Scientist: The target is a putative nucleotidyltransferase from Algoriphagus: MIRFGLTDKVIKSLNRVFQLHPNVERVIIYGSRAKGNFLPNSDIDLVIQGENVNFSELLEIENELDELLLPYQIDLSLFHFLSSSKDLLGHIERVGKTFFKKNSLKIEA

The starting antibody Fv, numbered sequentially along each chain, is: VH: QVQLQESGPGLVKPSQTLSLTCTVSAYSITSGYYWNWIRQHPGKGLEWIGYIGASGSTNYNPSLKSRVTISRDTSKNQFSLKLSSVTAADTAVYYCARGIRRHPFDSWGQGTTLTVSS VL: DIQMTQSPSSLSASVGDRVTITCRASQNIKNKLAWYQQKPGKVPKPLIYSASSLLSGVPSRFSGSGSGTDFTLTISSLQPEDVATYFCHQSRSYPRTFGAGTKLELK

Colleague: All structures and effects here come from computation, not from experiment.

Scientist: What does light L55Y do, in CDR-L2?

Colleague: It is computed to be unfavorable. The leucine rests against target F55, and with tyrosine the complex cannot be modelled reliably. A larger, polar-tipped ring may not fit there.

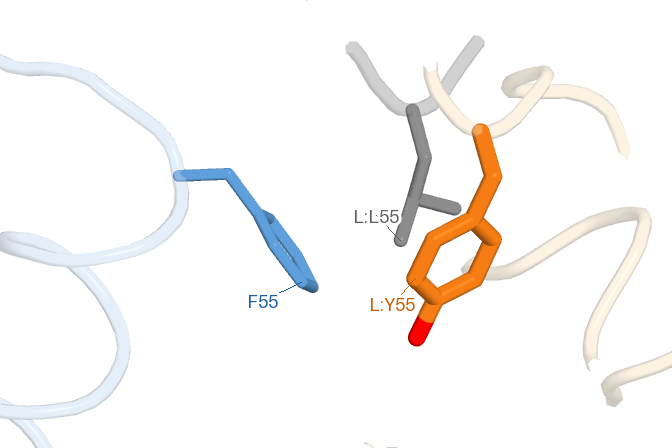
Light L55Y near target F55, with the old side chain gray, the new one orange and target residues blue. These views use one predicted model apiece and draw its polar contacts as dashes; the text goes by what most predictions agree on, which may be fewer bonds.

Scientist: And heavy Y33G, in CDR-H1?

Colleague: That is also computed to be unfavorable. The tyrosine lies against target N63 and hydrogen-bonds to it through its own backbone. Glycine leaves the binding mode uncertain, so this template may depend on the ring.

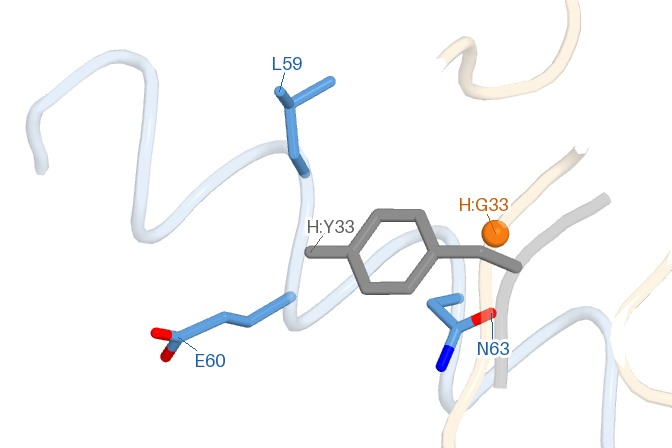
Heavy Y33G with target L59, E60 and N63.

Scientist: Suppose heavy Y33L is paired with light Y49S.

Colleague: The pair is computed to be unfavorable. Light Y49, a framework residue, normally covers target F55, L58 and F81, a hydrophobic patch that serine seems ill suited to. But no dependable structure emerges, and the two mutations cannot be separated.

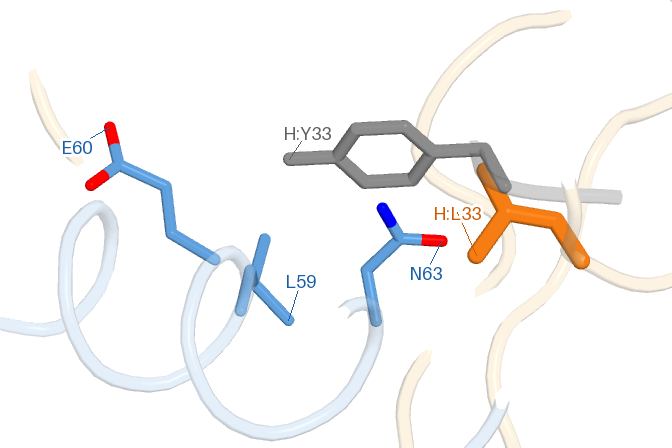
Heavy Y33L with target L59, E60 and N63.

Scientist: What about heavy Y33Q alone?

Colleague: Glutamine is computed to be unfavorable too. Its amide could in principle pair with target N63, which the tyrosine touches, yet the antibody's placement is again unclear.

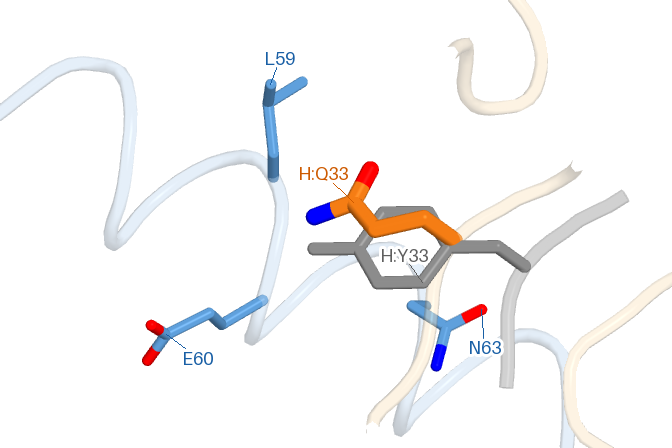
Heavy Y33Q with target L59, E60 and N63.

Scientist: How does heavy P104E fare, in CDR-H3?

Colleague: It is computed to be unfavorable. Proline sits against target F55 and restrains the loop. Glutamate yields no trustworthy model, perhaps because it loosens the loop and puts a charge beside an aromatic ring.

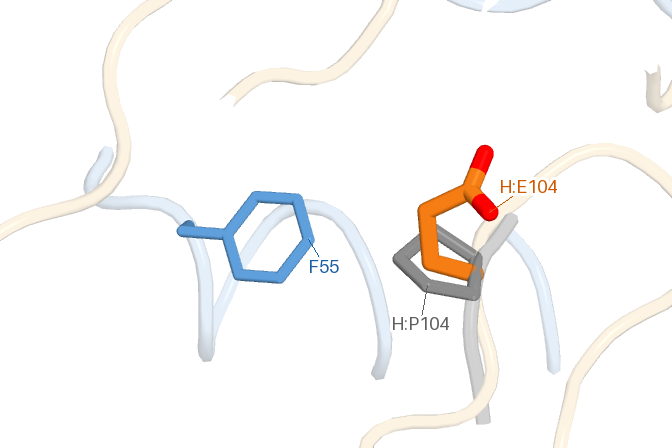
Heavy P104E beside target F55.

Scientist: In the same loop, what happens with heavy R102G?

Colleague: This mutation is computed to be favorable, and the variant becomes the template. Arginine forms a salt bridge with target D43 and touches and hydrogen-bonds to Q73, whereas glycine makes no consistent contact. Heavy Y34 gains a hydrogen bond to target D66, while light S53 loses one to the target F81 backbone. The contacts alone don't explain the gain, though glycine may let the loop settle more comfortably.

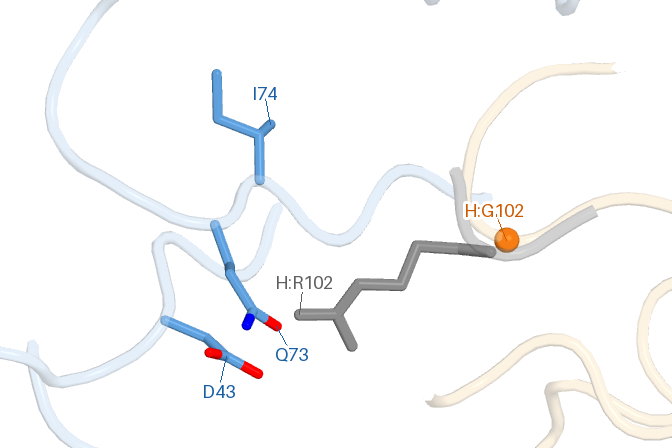
Heavy R102G with target D43, Q73 and I74.

Scientist: Next, heavy I100G in CDR-H3 with light K30R in CDR-L1?

Colleague: Together they are computed to be favorable, and both join the template. Isoleucine leans on target E62 and N63, while glycine only grazes L59 and E62. The light-chain arginine keeps the lysine's salt bridges to target D43, D45 and D75, a cluster well suited to its broad, positive tip. Heavy Y27 now hydrogen-bonds to target E60, heavy Y33 shifts its packing from target N63 to S56, and heavy H103 lets go of target E62. Neither mutation can be credited alone.

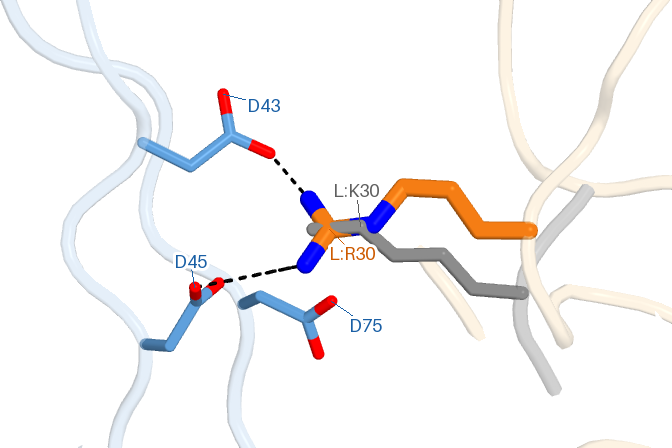
Light K30R with target D43, D45 and D75.

Scientist: What if heavy G102R restores that arginine?

Colleague: The reversal is computed to be unfavorable. Glycine by now makes a backbone hydrogen bond to target E62. Arginine keeps it and recovers the D43 and Q73 contacts, but heavy R101 loses its hydrogen bond to the target I74 backbone. The extra contacts may come at the expense of the loop's fit.

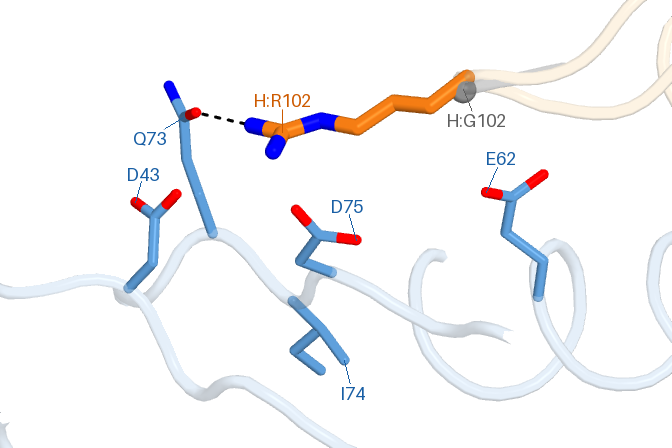
Heavy G102R with target D43, E62, Q73, I74 and D75.

Scientist: And light S53Y, in CDR-L2?

Colleague: That variant is computed to be unfavorable. In this template the serine touches target F81 and hydrogen-bonds to its backbone. Tyrosine lies against H80 and F81 but gives up the bond. Although polar contacts form elsewhere, heavy Y27, Y33 and Y34 each lose a contact, suggesting that the bulk shifts the antibody.

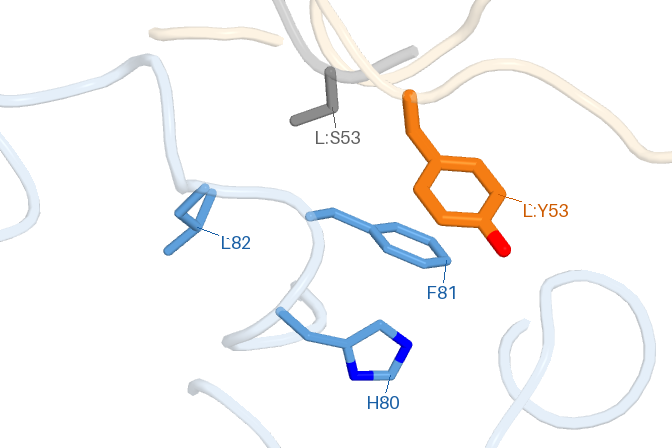
Light S53Y with target H80, F81 and L82.

Scientist: How does heavy Y33G do on the present template?

Colleague: Here it is computed to be favorable, and it is carried forward. The tyrosine lies along target S56, L59 and E60 and hydrogen-bonds to the S56 backbone. Glycine retains only its own backbone bond to target N63, but heavy Y27 moves onto target S56, and heavy R98 onto S56 and L59. Heavy P104 and D106 lose some contacts. The intervening mutations seem to let neighbors fill the ring's place, so the same substitution has the opposite effect.

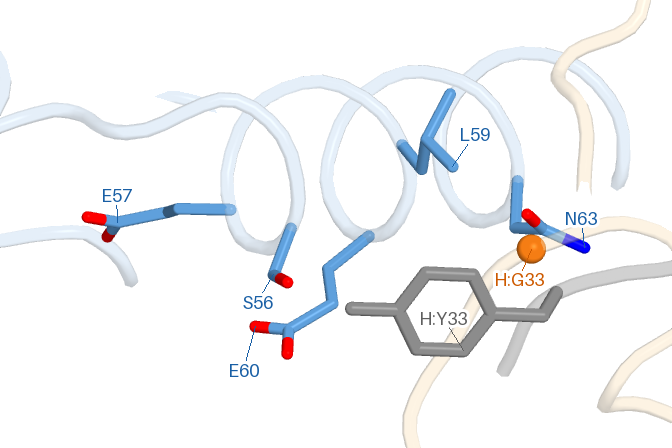
Heavy Y33G with target S56, E57, L59, E60 and N63.

Scientist: What about heavy G102R with heavy H103Q?

Colleague: This combination is computed to be strongly unfavorable. Histidine nestles against target F55, L58 and L59 and hydrogen-bonds to E62 and the L76 backbone. Glutamine keeps only F55 and E62. The arginine finds no stable partner, the backbone bond from heavy 102 to target E62 disappears, and so does heavy G33's bond to target N63. The histidine ring probably suits this partly hydrophobic site better, but both mutations may contribute.

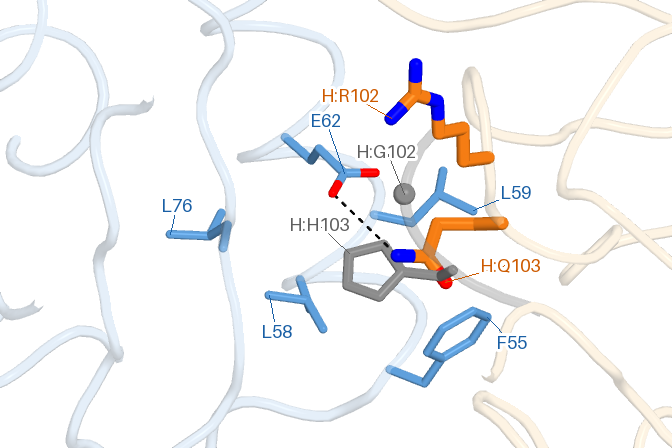
Heavy H103Q and G102R with target F55, L58, L59, E62 and L76.

Scientist: What does light K32R do, in CDR-L1?

Colleague: The swap is computed to be unfavorable. Both side chains form a salt bridge with target D75, arginine adds some packing there, and heavy Y34 gains a hydrogen bond to target N63. These contacts don't account for the decline.

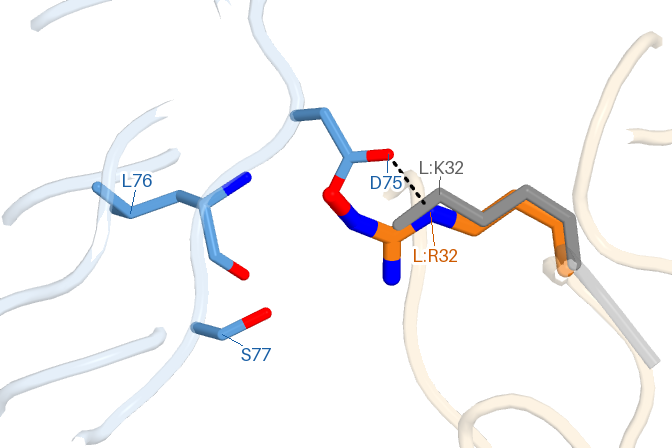
Light K32R with target D75, L76 and S77.

Scientist: And heavy G100S with heavy D106A, both in CDR-H3?

Colleague: They are computed to be unfavorable by a wide margin. Where glycine merely brushes the target, serine contacts L59 and hydrogen-bonds to E62. Alanine touches target F55, as aspartate does. Despite added packing on target F55 and F81, heavy Y27 loses target S56 and E60, and heavy G33 loses N63. CDR-H1 may be pushed away, though which mutation is responsible is unresolved.

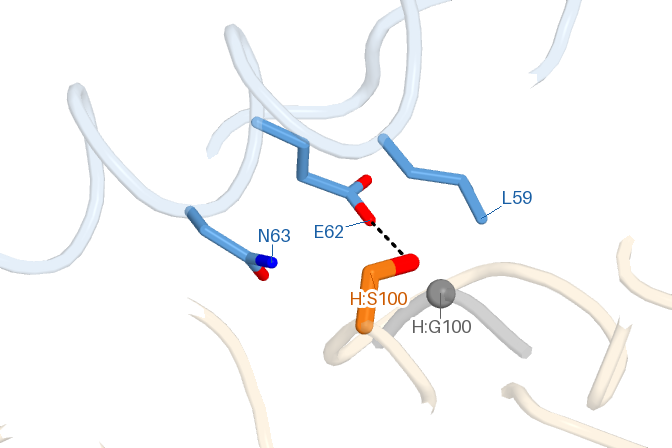
Heavy G100S with target L59, E62 and N63.

Scientist: What if heavy G102R and light K32R are combined?

Colleague: The result is computed to be markedly unfavorable. Heavy 102 trades its backbone bond to target E62 for a bond to the I74 backbone. Light 32 keeps its salt bridge with target D75, while light L54 loses a backbone bond to target S84. Each mutation also does poorly alone, so their costs may accumulate.

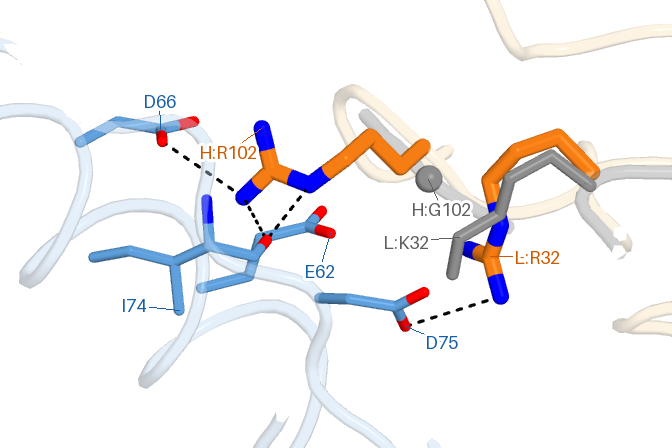
Heavy G102R and light K32R with target E62, D66, I74 and D75.

Scientist: How about heavy G99P, in CDR-H3?

Colleague: Proline is computed to be highly unfavorable. Glycine hardly reaches target L59, yet replacing it leaves no credible arrangement of the complex. The loop may need a backbone shape that proline cannot adopt.

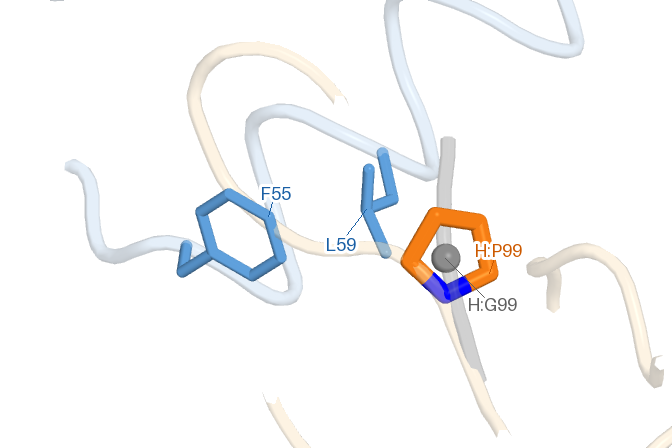
Heavy G99P, laid onto the template's pose, with target F55 and L59.

Scientist: Which design comes out best overall?

Colleague: The template carrying heavy Y33G, I100G and R102G with light K30R. It is computed to be far more favorable than the start, and its interface is confidently predicted: VH: QVQLQESGPGLVKPSQTLSLTCTVSAYSITSGGYWNWIRQHPGKGLEWIGYIGASGSTNYNPSLKSRVTISRDTSKNQFSLKLSSVTAADTAVYYCARGGRGHPFDSWGQGTTLTVSS VL: DIQMTQSPSSLSASVGDRVTITCRASQNIRNKLAWYQQKPGKVPKPLIYSASSLLSGVPSRFSGSGSGTDFTLTISSLQPEDVATYFCHQSRSYPRTFGAGTKLELK

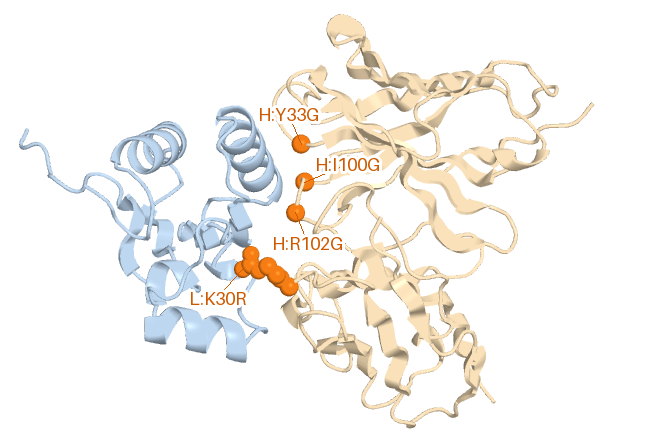
The final complex, with the target pale blue, the binder pale orange and side chains that differ from the start as orange spheres.

Scientist: So what does this target want from a binder?

Colleague: The predictions favor positive side chains facing its aspartates: light R30, K32 and R92 at target D43, D45 and D75, and heavy R101 at target D66. They favor rings at its hydrophobic patch, with heavy H103 against target F55, L58 and L59, and light Y49 against target F81. Heavy Y27, Y34 and R98 line the target helix from S56 to D66, while light S52, S53 and L54 hydrogen-bond to target S84 and S85.

They also favor glycine at heavy 99 and 102, and at heavy 100 as part of a pair. Glycine at heavy 33 helps only after the other mutations are in place. They disfavor tyrosine at light 53 or 55, arginine at heavy 102 or light 32, glutamate at heavy 104 and proline at heavy 99. An added contact is no sure gain here, since close fit across several loops appears to matter more.